The target was a DUF4136 domain-containing protein from Weeksellaceae.

Target sequence: MKNIGIFFLLFFLTSCNENKIIKNSIILKDPSDIYDFKNKVHSHFDIIGDGSKTRFYLTDKDWNYLEKSFIKNKIYDLKDKKIGFYTNSIDFGYALKIETKKEILTLKTEGLLSDKKGFLNDESQKYDKFVREVFSLANWRSEDSEFSKKQVDSMVKKYYSENY

Starting minibinder: MSDEDRVFDIMEKADQNLNDAEVLKELMKEINELKKETDDKGIKRQLKFLMNFVVAKYASAGGDMNDIADIRQ

Computed backbone of the complex, before any changes:
């Protein structure tokens, strides 16, 4: 009898609230770009010289969108899954570090050399969508963005209008 | 037409066709073509992030992500 009550409490504590991402906890990178949301620094590296560092600033609406997308794409569930895609070249994919209320997620897609096409699984497709959303928003909000303010406002409005 | 104008035109076409996976897929091809044609590092970086936007909207429009595996760079 006591163990049933303890299990019920444990299930409650591990419900969808435990999936909630900690604000500004994202580190996202590929070979040329790193977005550190805690320090609000975008680092860009090119082949010729030292990289550049600029700042970027997500709004609360931007963050709310990413929180909803994290849940919709079930990114928390990837902690126990192999994620990747098939490629005929060397491709390092995207690396993502996110803090949740329960644990720190460290996720990385890998390009798997193969003649096959597509993604390893459905979870890999959802991861790819999510990280591209994070890249796009962070770039729109970067001080070194090559897009005009009008273009940025239009693109960000499209993210907010997406029905989650 | 300048490379910046071509980037803007692709953005506007994506914006006008956010629920059309086939149009978004064709825009991915246009992005890759421009990426190969331009020598401008700024334009290449804009195209990287525009590709990320277009791929994300393609998925939202119900596009099959496996159909773009070779063009989604």
């Amino acid at each position: 009898m006591k163990n049933i009550g303890i299990f019920f409490l444990l299930f409650f504590l591990t419900s969808c609230n435990e999936n909630k991402i900690i604000k500004n906890s994202i580190i996202l990178k590929d070979p040329s770009d790193i977005y550190d949301f805690k320090n609000k620094v975008h680092s860009h590296f090119d082949i010729i010289g030292d990289g550049s560092k600029t700042r970027f600033y997500l709004t609360d609406k931007d963050w709310n969108y990413l929180e909803k997308s994290f849940i919709k794409n079930k990114i928390y569930d990837l902690k126990d899954k192999k994620i990747g895609f098939y490629t005929n070249s060397i491709d390092f994919g995207y690396a993502l570090k996110i803090e949740t209320k329960k644990e720190i997620l460290t996720l990385k897609t890998e390009g798997l050399l193969s003649d096959k096409k597509g993604f390893l699984n459905d979870e890999s497709q959802k991861y790819d969508k999510f990280v591209r959303e994070v890249f796009s928003l962070a770039n729109w909000r970067s001080e070194d963005s090559e897009f005009s303010k009008k273009q940025v406002d239009s693109m960000v409005k499209k993210y907010y209008s997406e029905n989650y | 037409m300048s490379d910046e104008d071509r980037v803007f035109d692709i953005m506007e076409k994506a914006d006008q066709n956010l629920n059309d996976a086939e149009v978004l897929k064709e825009l991915m091809k246009e992005i890759n073509e421009l990426k190969k044609e331009t020598d401008d590092k700024g334009i290449k970086r804009q195209l990287k992030f525009l590709m990320n936007f277009v791929v994300a909207k393609y998925a939202s429009a119900g596009g099959d992500m496996n159909d773009i595996a070779d063009i989604r760079q």

All structures and effects on binding described here were predicted by computation, and none was measured.

The first variant, K48S/M65S, reduced predicted binding relative to the starting design. In helix 3 of the binder, Lys48 had formed salt bridges with target Asp30 and Asp33 and a hydrogen bond with Ser32. In helix 4, Met65 had rested against target Phe119, Gln125 and Asp128. Serine offers neither the charge nor the reach of these residues, but the variant could not be placed reliably, and either substitution may have been responsible.

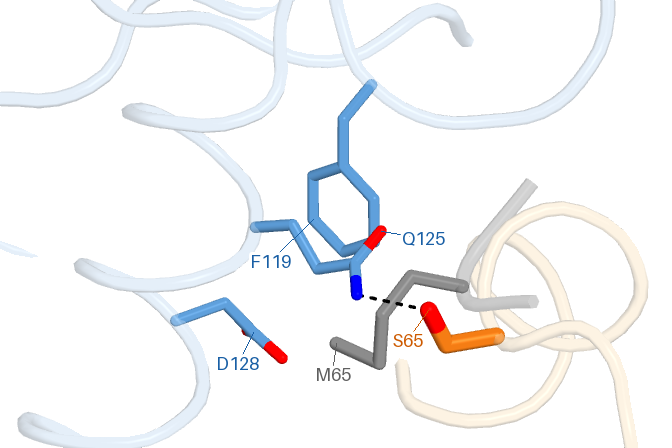
M65S near target Phe119, Gln125 and Asp128, with the old side chain in gray, the new one in orange and target residues in blue. Throughout, dashed lines are the polar contacts of just the one model drawn; only those that persist from model to model count as bonds in the text.

K48M alone was disfavored by the calculation and left the binding mode uncertain. Methionine keeps much of lysine's length but cannot pair with target Asp30 and Asp33, which suggested that the charged tip mattered.

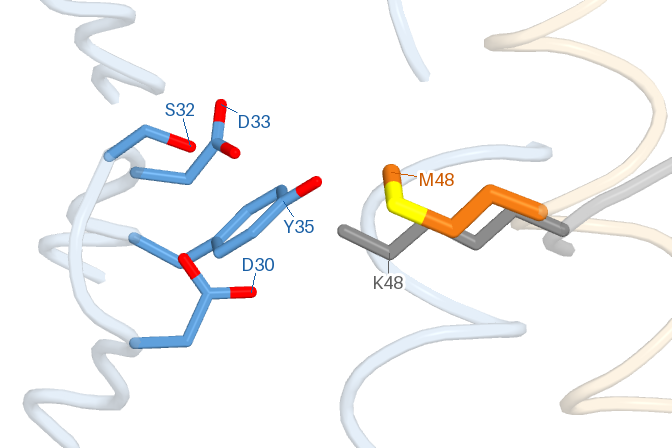
K48M beside target Asp30, Ser32 and Asp33.

F8A/A56R underperformed in silico. Binder Phe8, in helix 1, had leaned on target Gln151, while Ala56, in helix 3, only grazed target Lys129 and Glu133. An arginine there might have been crowded or repelled by the lysine, but no dependable complex emerged and the two effects could not be separated.

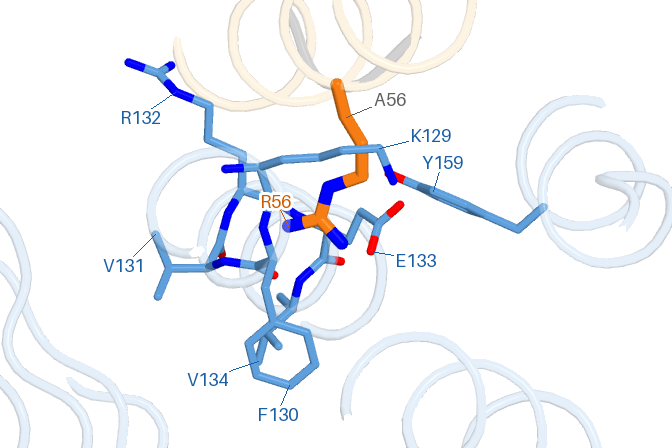
A56R laid onto the earlier pose, near target Lys129, Arg132 and Glu133.

With R72E, the modelled interface deteriorated. Arg72, in the binder's C-terminal loop, had contacted target Phe85 and Phe119 and formed a salt bridge with Asp128. Its backbone hydrogen-bonded to target Arg132, although the two positive charges lay close together. Glutamate would remove that repulsion along with the salt bridge, and the uncertain pose left the net loss unexplained.

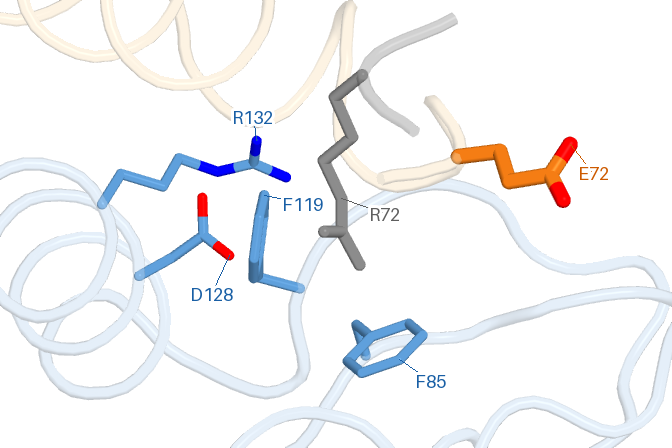
R72E laid onto the earlier pose, among target Phe85, Phe119, Asp128 and Arg132.

F53R was predicted to destabilize the complex. Phe53, in binder helix 3, had nestled against target Trp140, Met155 and Tyr159, with a backbone hydrogen bond to Ser136. No clear binding mode remained, plausibly because this largely nonpolar patch suits a phenyl ring better than a charged group.

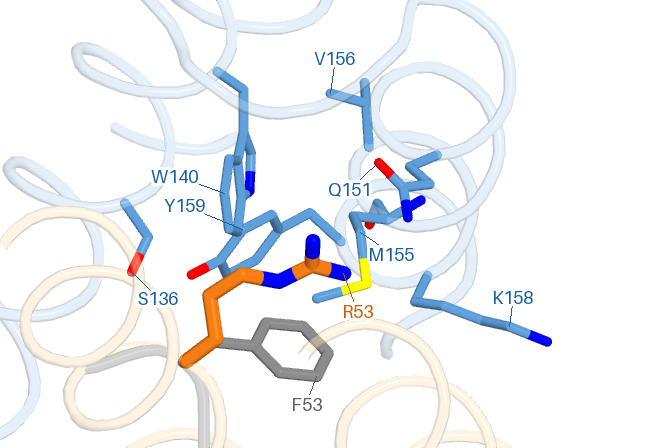
F53R laid onto the earlier pose, facing target Ser136, Trp140, Met155 and Tyr159.

K29E/N52H greatly improved predicted binding and became the working design. Binder position 29, in helix 2, had no persistent target contact before or after. In helix 3, His52 kept the contact and hydrogen bond that Asn52 had made with target Arg132, and also reached Tyr94 and Phe135. Helix 1 contacts shifted too: Met11 traded target Phe147 and Gln151 for Trp140, Asp15 gained a hydrogen bond to target Tyr159, and Phe8 left target Gln151. A ring that could both hydrogen-bond and meet aromatic neighbors was a plausible source of the gain, though neither substitution was tested alone.

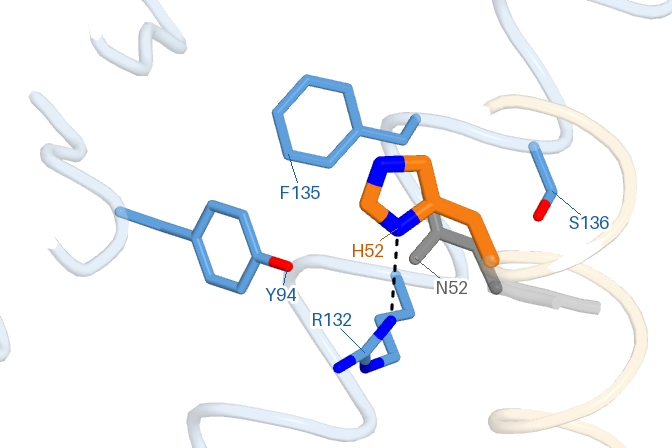
N52H among target Tyr94, Arg132 and Phe135.

H52F fell far short of the new working design in silico and yielded no trustworthy pose. Phenylalanine retains a ring for target Tyr94 and Phe135, but it is larger and cannot make histidine's hydrogen bond to Arg132. The site therefore appeared to need polarity as well as a flat surface.

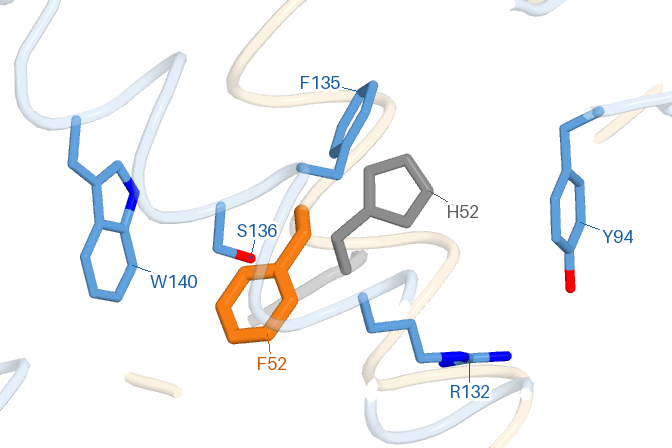
H52F near target Tyr94, Arg132 and Phe135.

The calculation disfavored I71T, in the binder's C-terminal loop. Ile71 had hydrogen-bonded to target Arg132 through its backbone, and Thr71 still made a hydrogen bond to that residue. The contacts did not explain the decline.

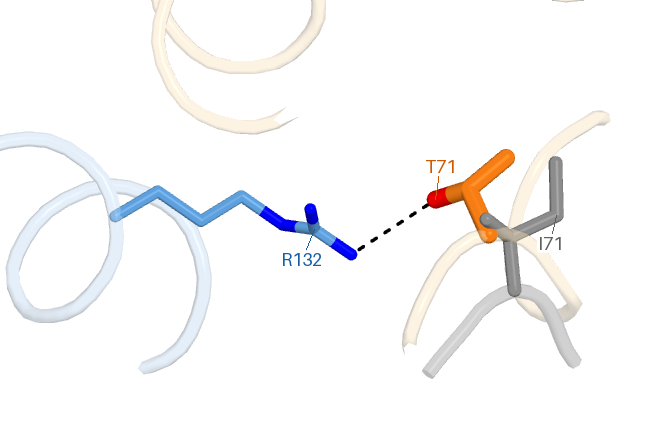
I71T beside target Arg132.

K41Y sharply reduced predicted binding. Lys41, in binder helix 3, had only brushed target Asp46. Losing a positive charge near that acid or adding a bulky ring may have mattered, but so faint a contact hardly accounted for the size of the effect, and the variant's placement was unreliable.

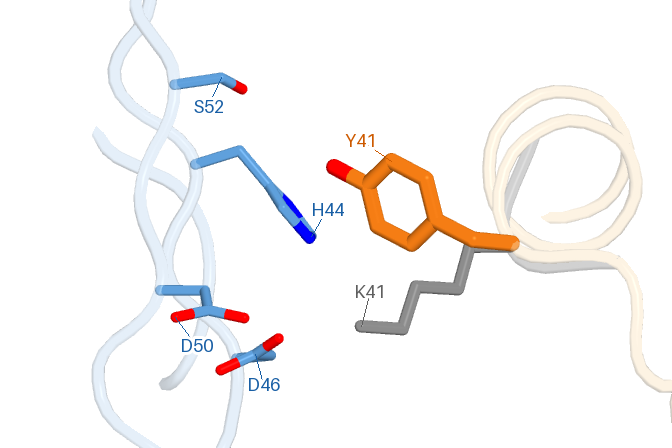
K41Y laid onto the earlier pose, near target His44, Asp46 and Asp50.

E4Q/K48N was predicted to destabilize the complex severely, with no well-defined pose. In binder helix 1, glutamine removed a negative charge that had sat near target Glu146, which would ordinarily be welcome. The short, neutral Asn48, however, could not reproduce the salt bridges to target Asp30 and Asp33. That loss was the likelier cause, given K48M, although this pair did not isolate it.

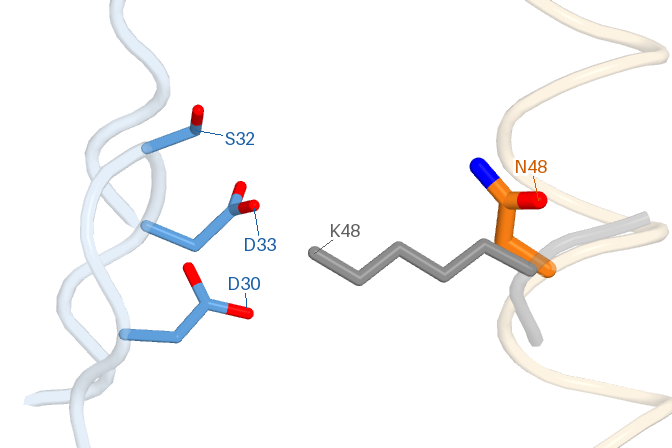
K48N beside target Asp30, Ser32 and Asp33.

With R72D, the modelled interface improved, and this variant became the working design. Binder Arg72 had been touching target Phe85 and Asp91 and pairing with Asp128, while lying close to Arg132. Asp72 gave up those contacts and formed a salt bridge with target Arg132, and binder Gln73 gained a hydrogen bond to target Ser89. Turning repulsion into attraction probably helped, but charge could not be the whole explanation, since R72E had underperformed. Aspartate's shorter reach may have fitted better, or the intervening K29E/N52H may have changed the setting.

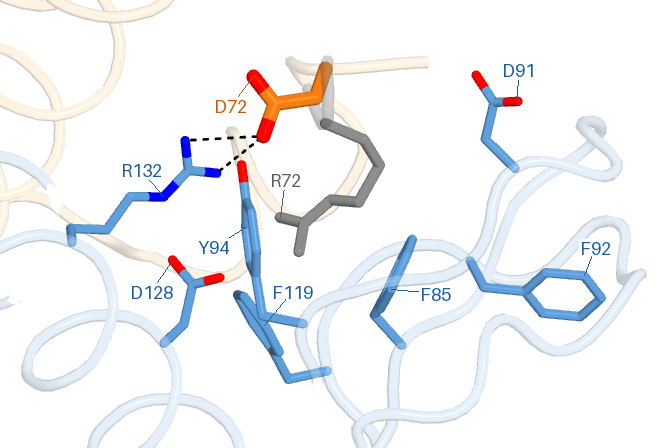
R72D near target Phe85, Asp91, Asp128 and Arg132.

M65Y was strongly disfavored by the calculation. Like the methionine, binder Tyr65 lay against target Phe119, Gln125 and Asp128, and it added a contact with Lys129 and a hydrogen bond to Asp128. These additions did not explain the drop. A rigid ring may simply have fitted less comfortably than a flexible chain.

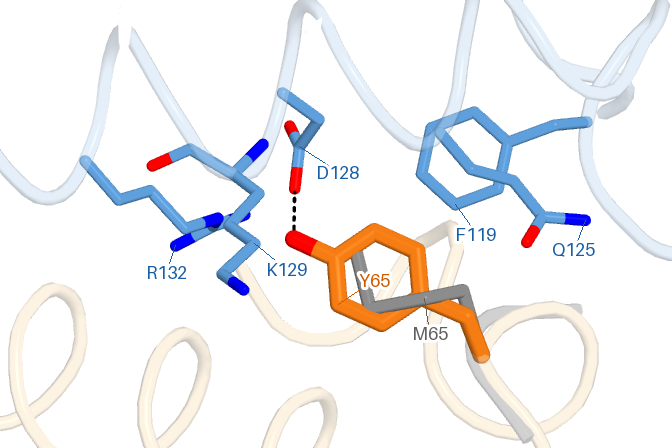
M65Y against target Phe119, Gln125, Asp128 and Lys129.

Predicted binding was reduced by F49P, in binder helix 3. Phe49 had covered target Ser136, Asn139 and Trp140. Pro49 touched Phe135 and Asn139 and made a backbone hydrogen bond to Ser136, but no longer reached Trp140. Next door, binder Lys48 lost its bonds to target Ser32 and Asp33, perhaps because proline distorted the helix. New contacts from binder Asp15 to target Lys158 and from binder Asp70 to target Lys117 evidently did not compensate.

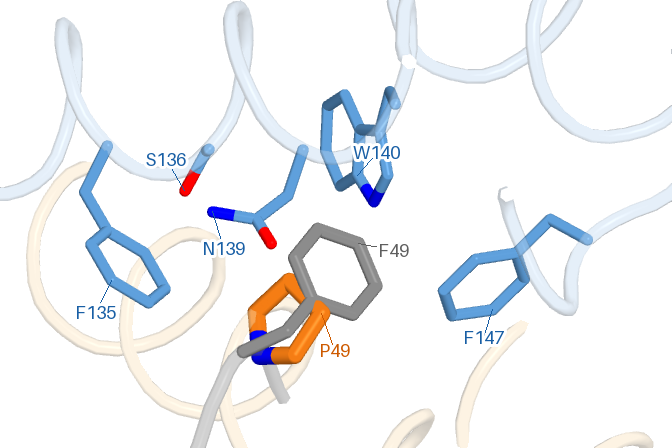
F49P near target Phe135, Ser136, Asn139 and Trp140.

F8R left predicted binding essentially unchanged and was not carried forward. Neither side chain at this helix 1 position held a lasting contact with the target, which probably explained the tolerance. The hydrogen bond from binder Gln73 to target Ser89 disappeared without evident cost.

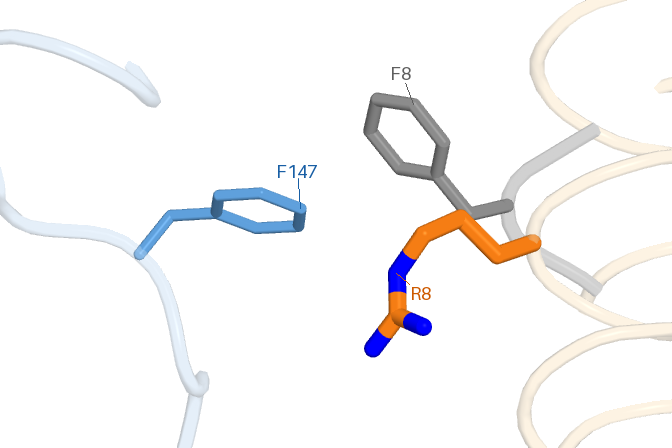
F8R near target Phe147.

F53V/Q73Y underperformed by a wide margin in silico. Binder Phe53 had spanned target Trp140 and Tyr159, a surface that valine is probably too small to cover. At the binder's C-terminus, tyrosine replaced a glutamine that had hydrogen-bonded to target Ser89 and touched Asp91. The complex was too uncertain to show which change mattered more.

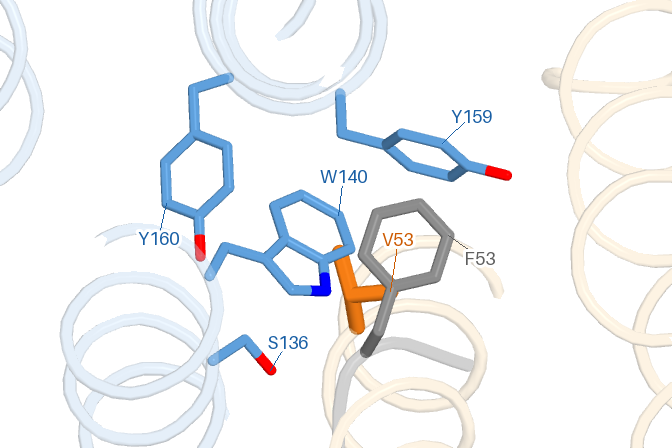
F53V facing target Ser136, Trp140 and Tyr159.

The modelled interface deteriorated markedly with R45A/F53Y, and no convincing pose was found. Alanine removed the long helix 3 side chain that had leaned on target His44. Tyrosine kept the ring at binder position 53 but added a hydroxyl that may have been hard to accommodate near target Trp140 and Tyr159. The pairing prevented a verdict on tyrosine alone.

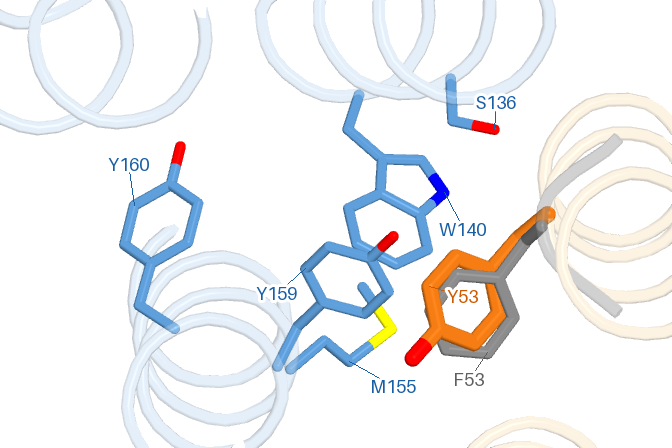
F53Y among target Ser136, Trp140, Met155 and Tyr159.

For S60Q, predicted binding fell steeply. Ser60, in binder helix 3, had made only a glancing contact with target Lys129. There may have been too little room for glutamine, though the variant gave no reliable structure to confirm this.

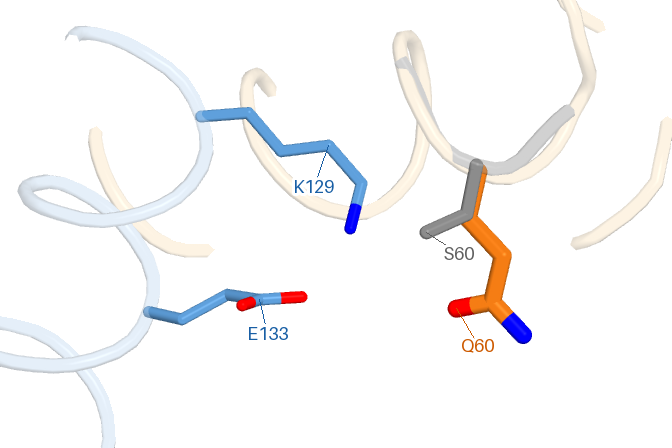
S60Q laid onto the earlier pose, near target Lys129 and Glu133.

N66E was predicted to destabilize the complex substantially and left its arrangement unresolved. In binder helix 4, Asn66 had sat against target Gly118 and hydrogen-bonded to Gln125 and the backbone of Phe119. Glutamate is longer and its side chain cannot donate a hydrogen bond, so it probably could not preserve this close fit.

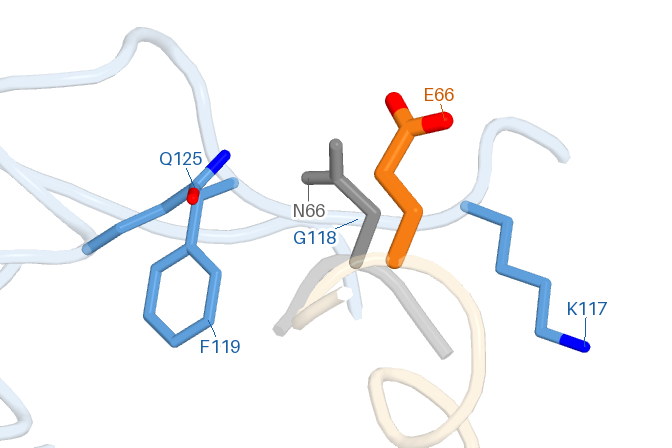
N66E laid onto the earlier pose, beside target Gly118, Phe119 and Gln125.

F53G/K57F was heavily disfavored by the calculation and could not be positioned with any certainty. Glycine removed the binder's ring from target Trp140 and Tyr159, and it also tends to weaken helices. One turn along, Lys57 had lain against target Tyr159 and hydrogen-bonded to its backbone, a bond that phenylalanine's side chain cannot make. Either loss could have contributed.

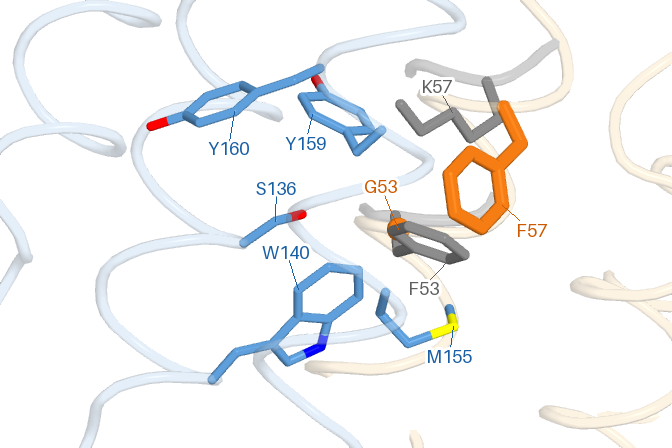
F53G/K57F near target Trp140, Met155 and Tyr159.

The best design overall carried K29E/N52H/R72D. It far outperformed the starting design in silico, and its interface was predicted with confidence.

Final sequence: MSDEDRVFDIMEKADQNLNDAEVLKELMEEINELKKETDDKGIKRQLKFLMHFVVAKYASAGGDMNDIADIDQ

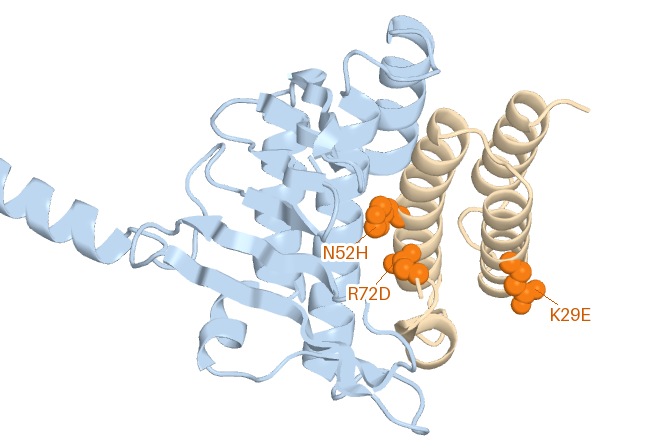
The final complex, with the target in pale blue, the binder in pale orange and the side chains that differ from the start as orange spheres.

For this target, the predictions favored an interface carried by binder helix 3. They favored a long, positive side chain at position 48 for target Asp30 and Asp33, and phenylalanines at 49 and 53 around target Trp140, with Phe53 also reaching Tyr159. At 52 they preferred histidine, introduced together with Glu29, which joined contact with target Tyr94 and Phe135 to a hydrogen bond with Arg132. Beyond that helix, they favored a flexible Met65 and a hydrogen-bonding Asn66 near target Phe119 and Gln125, and a short acid at 72 to pair with target Arg132. Binder Asp15 and Lys57 held the target's Lys158–Tyr159 region in the model, but neither was tested alone.

The calculations argued against neutralizing binder position 48, placing a charge at 53 or 66, putting proline at 49 or a nonpolar ring at 52, and exchanging Ile71 for threonine. They also disfavored bulkier side chains at 41, 60 and 65, even where the original residue scarcely met the target or the replacement added contacts.